Nanobody variants against a bacterial hydrolase

Target, a bacterial hydrolase: MRHPCPCCEFLTFDESPPGTFEICPVCGWEDDDAQFRDPTYDGGANSVSLEQARINFVTIGAVDKKFLNSVREPFVEEIPD

Starting nanobody (VHH): QVQLQESGGGLVQAGGSLRLSCAASGFTISSAYNGWYRQAPGKEREFVAWIPFGSVTAYADSVKGRFTISRDNAKNTVYLQMNSLKPEDTAVYYCARLVISGGQLDQYWGQGTQVTVSS

The predicted pose of the binder on its target:
């Protein structure tokens, strides 16, 4: 069973956050334990906080514009019911 | 066939509250990303809030703690509860359906509802 990404909620993770170190292929979020537990913290694996990443995803399509050419649309099975 | 109908806008004094509604048809809101955007005169449309599939929500910094996005799946309706309104909240508010397509976000908009906050 796949698990929702903390940023975009598509079912792209093999293990349940936090602390998986997985990178979401749809939005670019890397699962960082500190940033999961404190969504305002911007000093972890991602250059933006989880709060900012969520906003970035719904405004530009990725957590950071540098990932726009490497992220993909979700597969049908990655869309939660 | 996708349609979004905003309602609940109006004139309110600063400090007041309004609840906006967005009735959706042609899709099921529980299977989609839903959000609110606003556009003040002379400014670009800006993000306000969004609610994805689960319980996670996101808000623009300017509205955090004052606005709450929610949905009622049985009524296929998304809400924006706006409290402690300020004159700078004056704008046309748009309900949007967000679709991930080809690595981009496509946004489908309603007609908008005017919110005017007097000082």
């Amino acid at each position: 069973m796949r698990h929702p990404c903390p940023c975009c909620e598509f079912l792209t993770f093999d293990e349940s956050p936090p602390g998986t170190f997985e990178i979401c292929p749809v939005c670019g979020w890397e699962d960082d334990d500190a940033q999961f537990r404190d969504p305002t913290y911007d000093g972890g694996a991602n250059s933006v906080s989880l709060e900012q990443a969520r906003i970035n995803f719904v405004t530009i399509g990725a957590v950071d514009k540098k990932f726009l050419n490497s992220v993909r649309e979700p597969f049908v099975e990655e869309i939660p019911d | 066939q996708v349609q979004l109908q905003e309602s609940g806008g109006g004139l309110v004094q600063a400090g007041g509250s309004l609840r906006l509604s967005c009735a959706a048809s042609g899709f099921t809101i529980s299977s989609a990303y839903n959000g609110w955007y606003r556009q003040a005169p002379g400014k670009e449309r800006e993000f306000v809030a969004w609610i994805p599939f689960g319980s996670v929500t996101a808000y623009a910094d300017s509205v955090k703690g004052r606005f709450t996005i929610s949905r009622d799946n049985a009524k296929n309706t998304v809400y924006l509860q706006m409290n402690s309104l300020k004159p700078e909240d004056t704008a046309v508010y748009y309900c949007a359906r967000l679709v991930i397509s080809g690595g981009q976000l496509d946004q489908y908009w309603g007609q908008g509802t005017q919110v005017t906050v007097s000082s």

The site combines a target loop carrying Cys8, Glu9 and Phe10, a helical surface around Arg54 to Thr59, and the nearby Pro74, Ile79 and Pro80. All complexes here are modeled, and the binding outcomes are predicted from them rather than measured. Numbering is sequential along each chain and follows no antibody scheme.

In the starting binder, CDR2 residues Phe53, Gly54 and Val56 hydrogen-bond to target Glu9 through their backbones. Binder Tyr33, Phe47, Trp50, Leu98 and Leu105 gather around target Val58, whose backbone forms a hydrogen bond with framework Tyr37. Binder Lys64 makes a salt bridge with target Glu51. This design is the first running best.

The first variant is Phe53→Leu in CDR2, and predicted affinity decreases. The phenylalanine lies against target Glu9, Phe10, Ile79 and Pro80, while the leucine variant cannot be placed reliably. A smaller, branched side chain may cover this largely nonpolar patch less well.

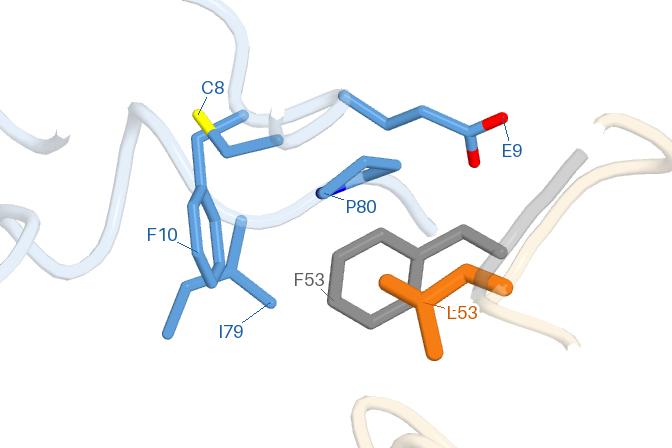
Phe53→Leu, with the old side chain gray, the new one orange, and target residues including Glu9, Phe10, Ile79 and Pro80 blue. Here and below, any dashes link polar atoms that lie close in one sampled model; some don't hold up in repeat predictions, and the text doesn't count them.

Phe53→Pro + Gly54→Arg + Val56→Ile is computed to be unfavorable. All three original residues bond to target Glu9 through the backbone. Proline has no amide hydrogen and arginine is less flexible in the backbone than glycine, so the loop may be disturbed, but there is no dependable model to confirm it.

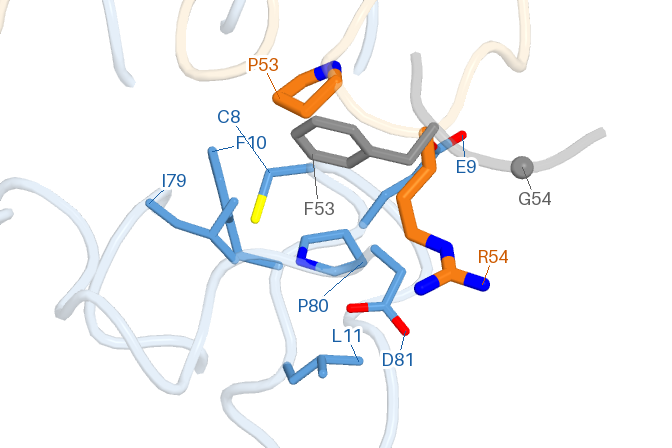
Phe53→Pro + Gly54→Arg near target Cys8 to Leu11 and Ile79 to Asp81.

With Pro52→Gly + Phe53→Leu + Val56→Ile, computed binding is about level, and the starting design stays. Gly52 hardly reaches target Glu9. Leu53 keeps target Phe10 and Pro80 but loses Ile79, and Ile56 rests on target Glu9 and Arg54 without the earlier backbone bond. Since Leu53 alone is unfavorable, its companions may be compensating.

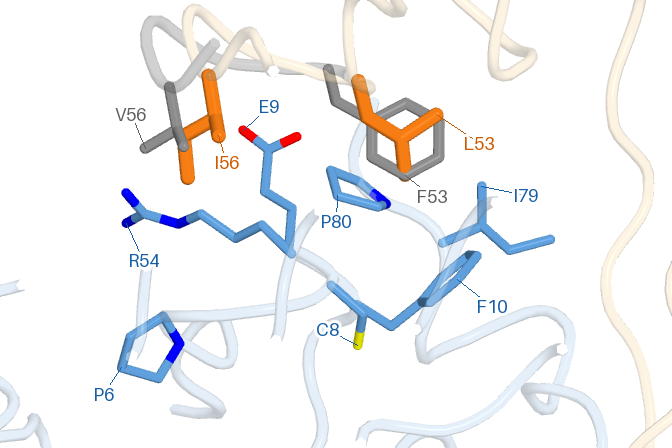
Phe53→Leu + Val56→Ile with target Glu9, Phe10, Arg54 and Pro80.

Ser55→Phe + Gly103→Lys + Leu105→Asn gives a poorer predicted binder. Ser55 in CDR2 and Gly103 in CDR3 only graze the target, whereas Leu105 sits against target Val58. Added bulk at the edges or a polar residue in place of leucine could be responsible; the variant's position is too uncertain to tell.

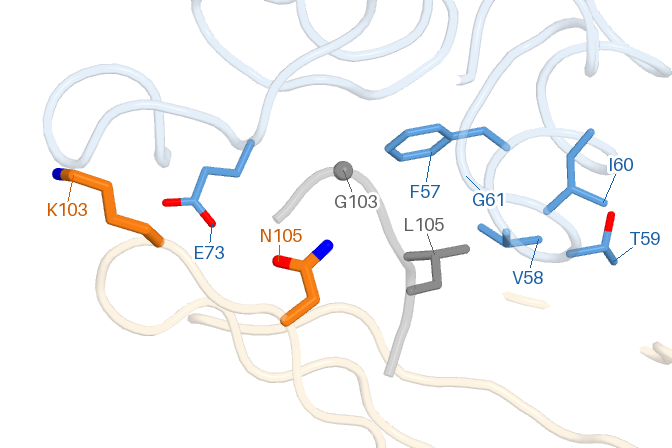
Leu105→Asn + Gly103→Lys, overlaid on the earlier pose, with target Phe57 to Gly61 and Glu73.

For Leu98→Phe in CDR3, computed binding goes down. Leu98 belongs to the cluster around target Val58. The variant has no well-defined pose, but a rigid ring may simply be too large for a space shared by so many side chains.

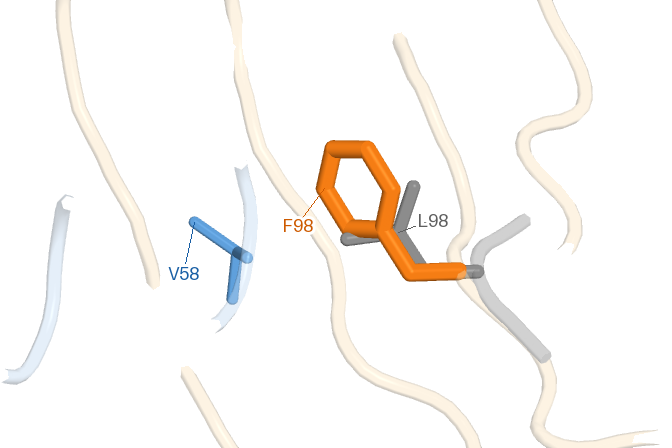
Leu98→Phe beside target Val58.

Pro52→Asp lowers predicted affinity. This CDR2 proline lies against target Glu9, so aspartate would bring one negative charge close to another. Repulsion is a plausible cause, though no trustworthy complex emerges to show it.

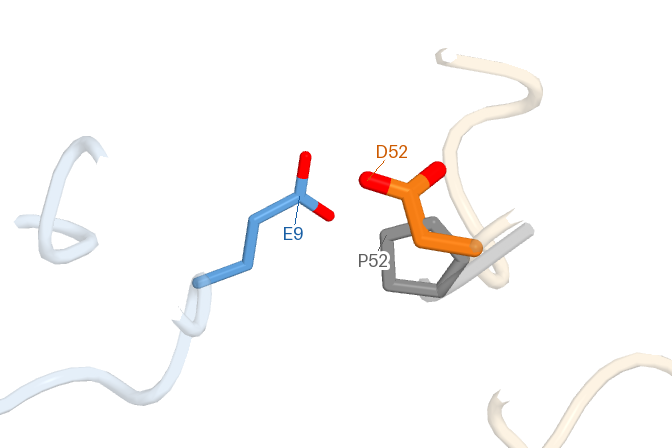
Pro52→Asp beside target Glu9.

Phe53→Leu + Gly103→Gln + Leu105→Tyr is computed to be unfavorable. It repeats the leucine that costs predicted affinity on its own, and enlarges two CDR3 residues near target Gly61 and Val58. The new contacts are unresolved, and the CDR3 changes cannot be judged separately.

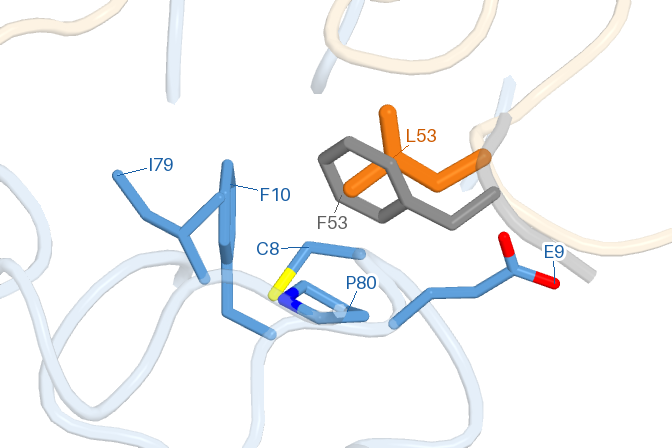
Phe53→Leu with target Glu9, Phe10, Ile79 and Pro80.

With Pro52→Gly alone, predicted affinity increases, and this becomes the running best. Glycine gives up most of proline's contact with target Glu9, but binder Ser55 gains a backbone hydrogen bond to that residue. In CDR3, Ile100 leaves target Phe10 and picks up Val58 and Gly61. Removing the proline ring probably lets CDR2 settle better around the glutamate, which may also explain the earlier compensation for Leu53.

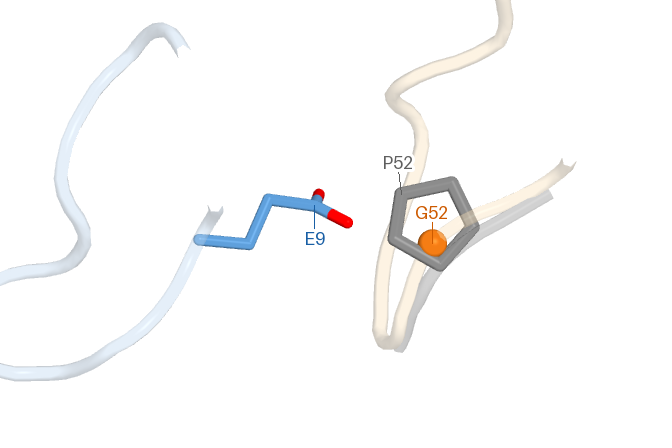
Pro52→Gly next to target Glu9.

Phe53→Met leaves computed binding essentially unchanged and is not carried forward. Methionine keeps the backbone bond to target Glu9 and touches Glu9, Phe10 and Pro80, just as phenylalanine does in the running best. A long, flexible nonpolar chain can apparently stand in for the ring.

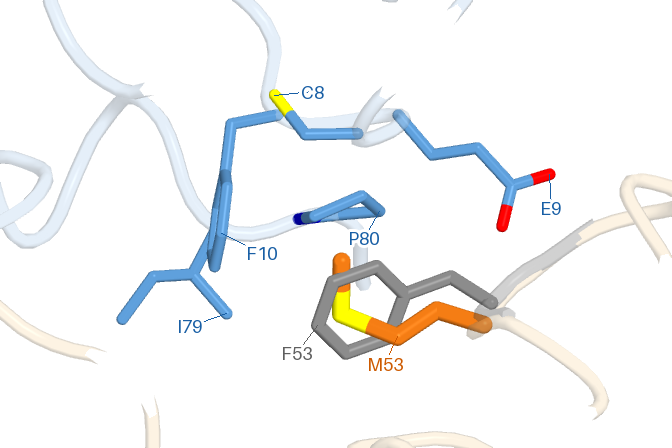
Phe53→Met among target Glu9, Phe10, Ile79 and Pro80.

Tyr33→Ile + Val56→Ile + Gln107→Trp is a far better predicted binder, and all three changes join Gly52 in the running best. In CDR1, Ile33 retains target Phe10 but gives up tyrosine's contact with Phe57 and its hydrogen bond to the Cys8 backbone. Ile56 keeps valine's interactions and also reaches target Pro6. Where Gln107 of CDR3 only brushes target Val58, tryptophan lies against it and bonds to its backbone.

Elsewhere, binder Ile100 shifts from target Val58 and Gly61 toward Phe10, Glu73 and Pro74, and binder Leu98 leaves Val58. Better nonpolar fit across the site may account for the gain, but no single change can be credited.

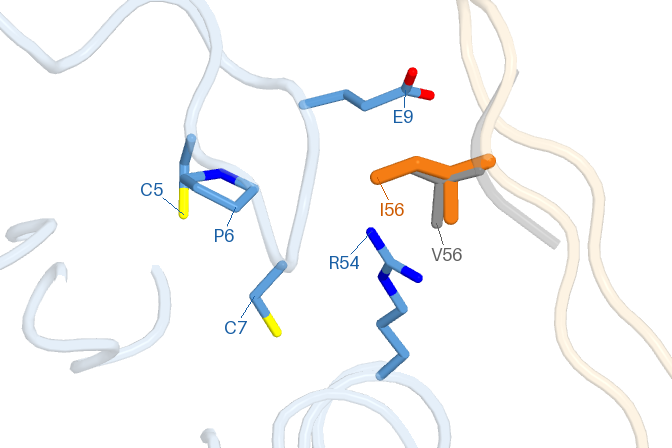
Val56→Ile with target Pro6, Glu9 and Arg54.

For Phe53→Pro + Gly54→Arg + Trp107→Thr, computed binding goes down sharply. Pro53 loses the backbone bond to target Glu9, as expected without an amide hydrogen, along with contact with Phe10 and Ile79. Thr107 no longer holds target Val58. Arg54 keeps its backbone bond and adds target Pro4 and Pro80, which seems too little to offset these losses.

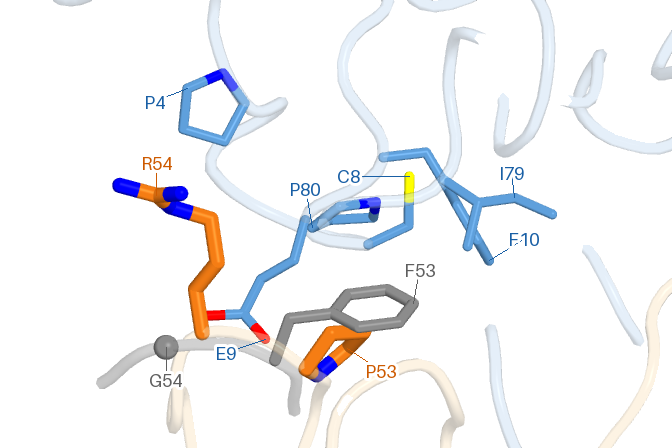
Phe53→Pro + Gly54→Arg with target Pro4, Glu9, Phe10 and Pro80.

Ser31→Tyr + Phe53→Asn + Ile100→Asn is computed to be strongly unfavorable. Ser31 of CDR1 sits at the fringe, near the target's C-terminus, but Phe53 and Ile100 both press on target Phe10. No reliable pose is found; putting polar amides at two hydrophobic contacts is a likely cause.

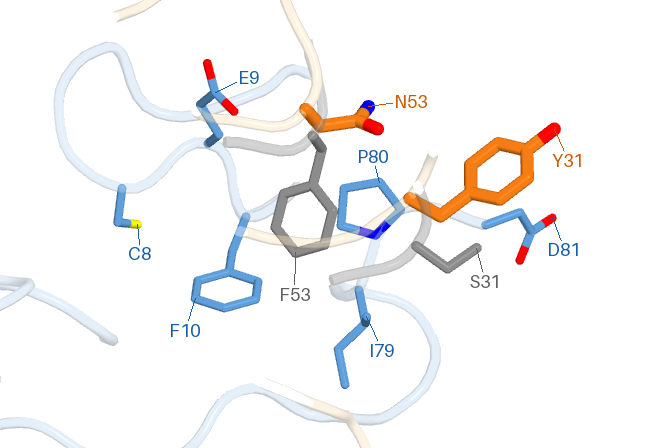
Phe53→Asn + Ser31→Tyr near target Glu9, Phe10 and Ile79 to Asp81.

Ala58→Pro + Ile100→Val + Gln104→Arg raises predicted affinity, and the set is carried into the running best. Binder Pro58 in CDR2 rests on target Arg54, which alanine scarcely reaches. Val100 keeps target Phe10 and Pro74 and exchanges the charged Glu73 for Phe57, a more natural partner for a nonpolar side chain. Position 104 has no lasting contact before or after.

Binder Trp50, Leu98 and Leu105 gain target Cys8, Val58 and Thr59, respectively. Meanwhile the hydrogen bonds from binder Ser55 and Trp107 disappear, as does the contact of Ile56 with target Pro6. The added packing appears to outweigh these losses, though each change's share is unknown.

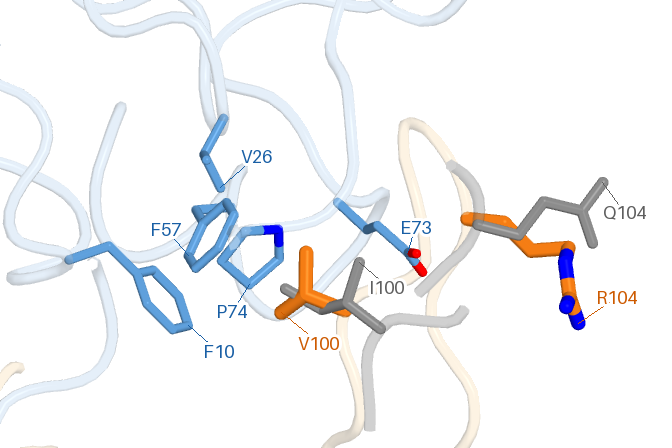
Ile100→Val + Gln104→Arg with target Phe10, Phe57, Glu73 and Pro74.

On its own, Gly54→Arg makes a much poorer predicted binder. The nanobody adopts a different pose, in which Arg54 hydrogen-bonds to target Glu73 and the Leu68 backbone in place of glycine's bond to Glu9. These new bonds come with a rearranged interface, suggesting that the original arrangement accommodates glycine more easily.

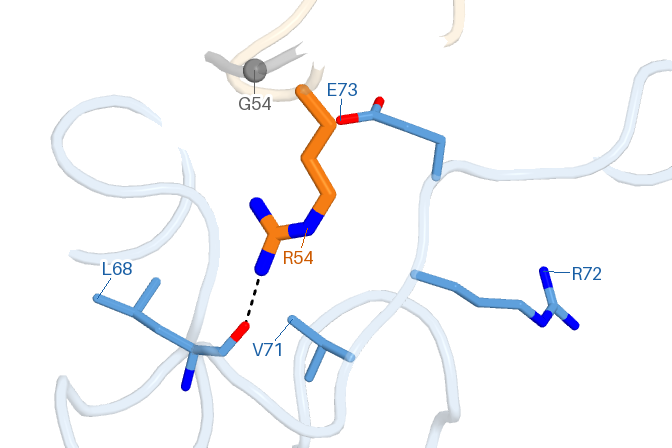
Gly54→Arg, with the earlier binder overlaid on the variant's pose, near target Leu68 and Val71 to Glu73.

With Phe53→Ile, predicted affinity decreases steeply. Phenylalanine spans target Glu9, Phe10, Ile79 and Pro80, and the isoleucine variant finds no convincing placement. Hydrophobicity alone seems insufficient: isoleucine branches next to the backbone and lacks the reach of phenylalanine or methionine.

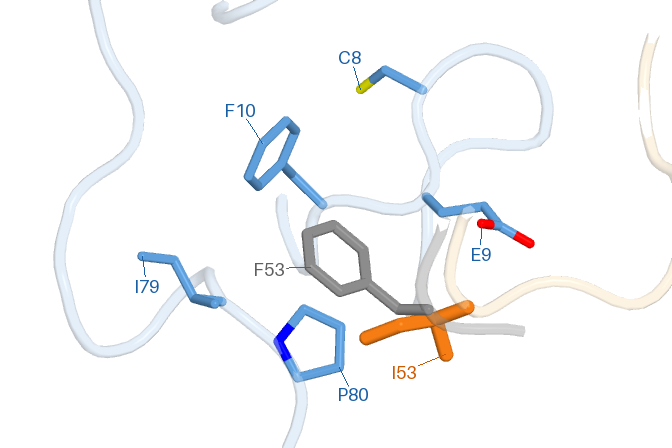
Phe53→Ile, overlaid on the earlier pose, with target Glu9, Phe10, Ile79 and Pro80.

Phe53→Leu + Pro58→Val + Asp106→Arg is computed to be highly unfavorable. It alters two CDR2 contacts, the ring by target Phe10 and the proline on Arg54, and reverses a CDR3 charge that has no stable partner on the target. Leu53 is a suspect from earlier variants, but the modeled complex is too uncertain to explain the size of the drop.

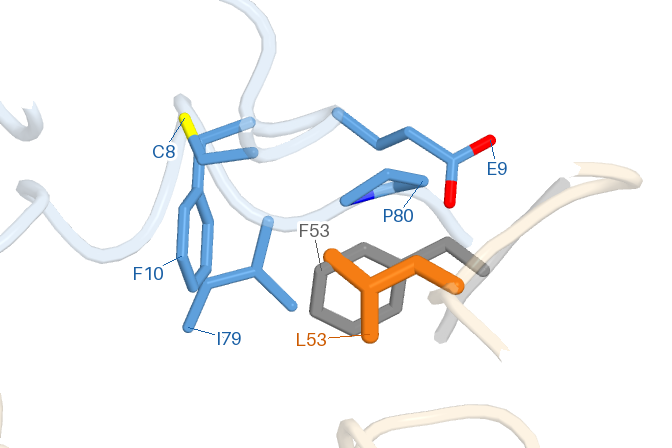
Phe53→Leu near target Cys8 to Phe10, Ile79 and Pro80.

For Phe53→Leu + Pro58→Val + Trp107→Thr, computed binding goes down. Leu53 keeps its bond to target Glu9 but misses Ile79, and Thr107 loses tryptophan's light touch on the helix. The new binder valine meets target Arg54 and Ile55, and Ser55 regains its bond to Glu9. However, binder Phe47 loses target Ile55, and Trp50 loses both Cys8 and a bond to the Arg54 backbone. The cost may be spread over several contacts.

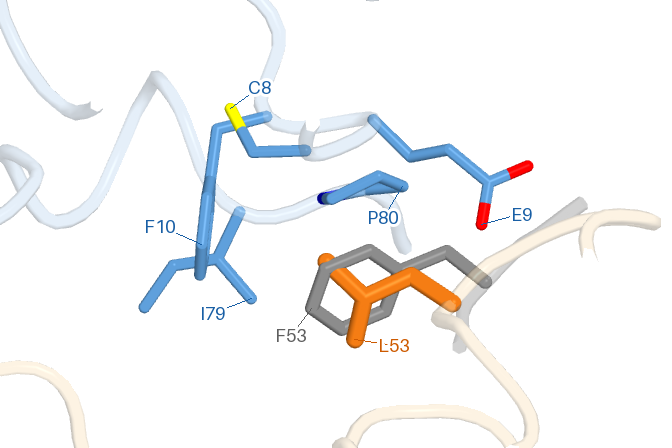
Phe53→Leu shown with target Glu9, Phe10, Ile79 and Pro80.

Phe53→Leu + Gly54→Arg + Val99→Ala greatly reduces predicted affinity. The pose changes, with Leu53 and Arg54 leaving target Glu9 for Ile60, Gly61 and Glu73. In CDR3, Ala99 skims target Val58, where valine has no consistent contact. Each CDR2 change is unfavorable alone, so they probably account for much of the loss.

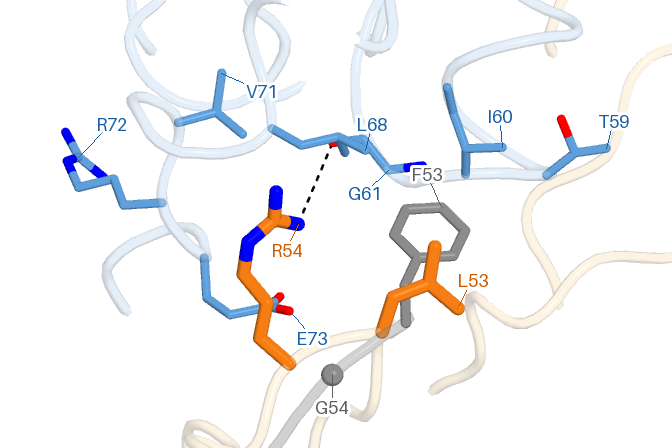
Phe53→Leu + Gly54→Arg, with the earlier binder overlaid on the variant's pose, near target Ile60, Gly61 and Glu73.

The best design overall carries Tyr33→Ile + Pro52→Gly + Val56→Ile + Ala58→Pro + Ile100→Val + Gln104→Arg + Gln107→Trp. It is a far better predicted binder than the start, and its interface is modeled with confidence.

Final nanobody: QVQLQESGGGLVQAGGSLRLSCAASGFTISSAINGWYRQAPGKEREFVAWIGFGSITPYADSVKGRFTISRDNAKNTVYLQMNSLKPEDTAVYYCARLVVSGGRLDWYWGQGTQVTVSS

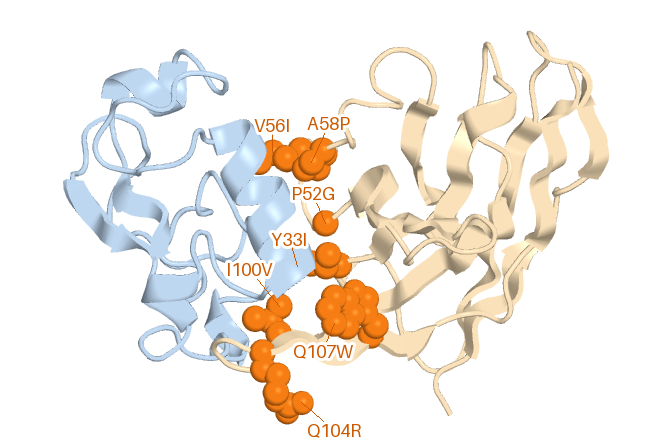
The whole final complex, with the target pale blue, the binder pale orange and the side chains that differ from the start as orange spheres.

Against this target, the predictions favor a CDR2 that offers backbone hydrogen bonds to target Glu9 from binder positions 53, 54 and 56. Glycine is preferred at 52 and 54. Position 53 needs a nonpolar side chain with reach toward target Phe10, Ile79 and Pro80: phenylalanine, with methionine about equal in its one test.

They also favor nonpolar cover for target Phe10 and the helix. Binder Ile33 and Val100 meet Phe10, Ile56 and Pro58 lie on Arg54, and Phe47, Trp50, Leu98 and Leu105 surround target Val58. Binder Tyr37 and Lys64 retain their hydrogen bond and salt bridge, though neither is varied. Ile33, Ile56, Pro58, Val100, Arg104 and Trp107 are supported only as members of combined changes.

The predictions argue against aspartate at binder position 52, leucine or isoleucine at 53, arginine at 54 and phenylalanine at 98. Less directly, since the evidence comes from combinations, they disfavor proline at 53, asparagine at 53, 100 or 105, and threonine at 107. Overall they favor a loop fitted to target Glu9, flanked by hydrophobic side chains of suitable size and shape.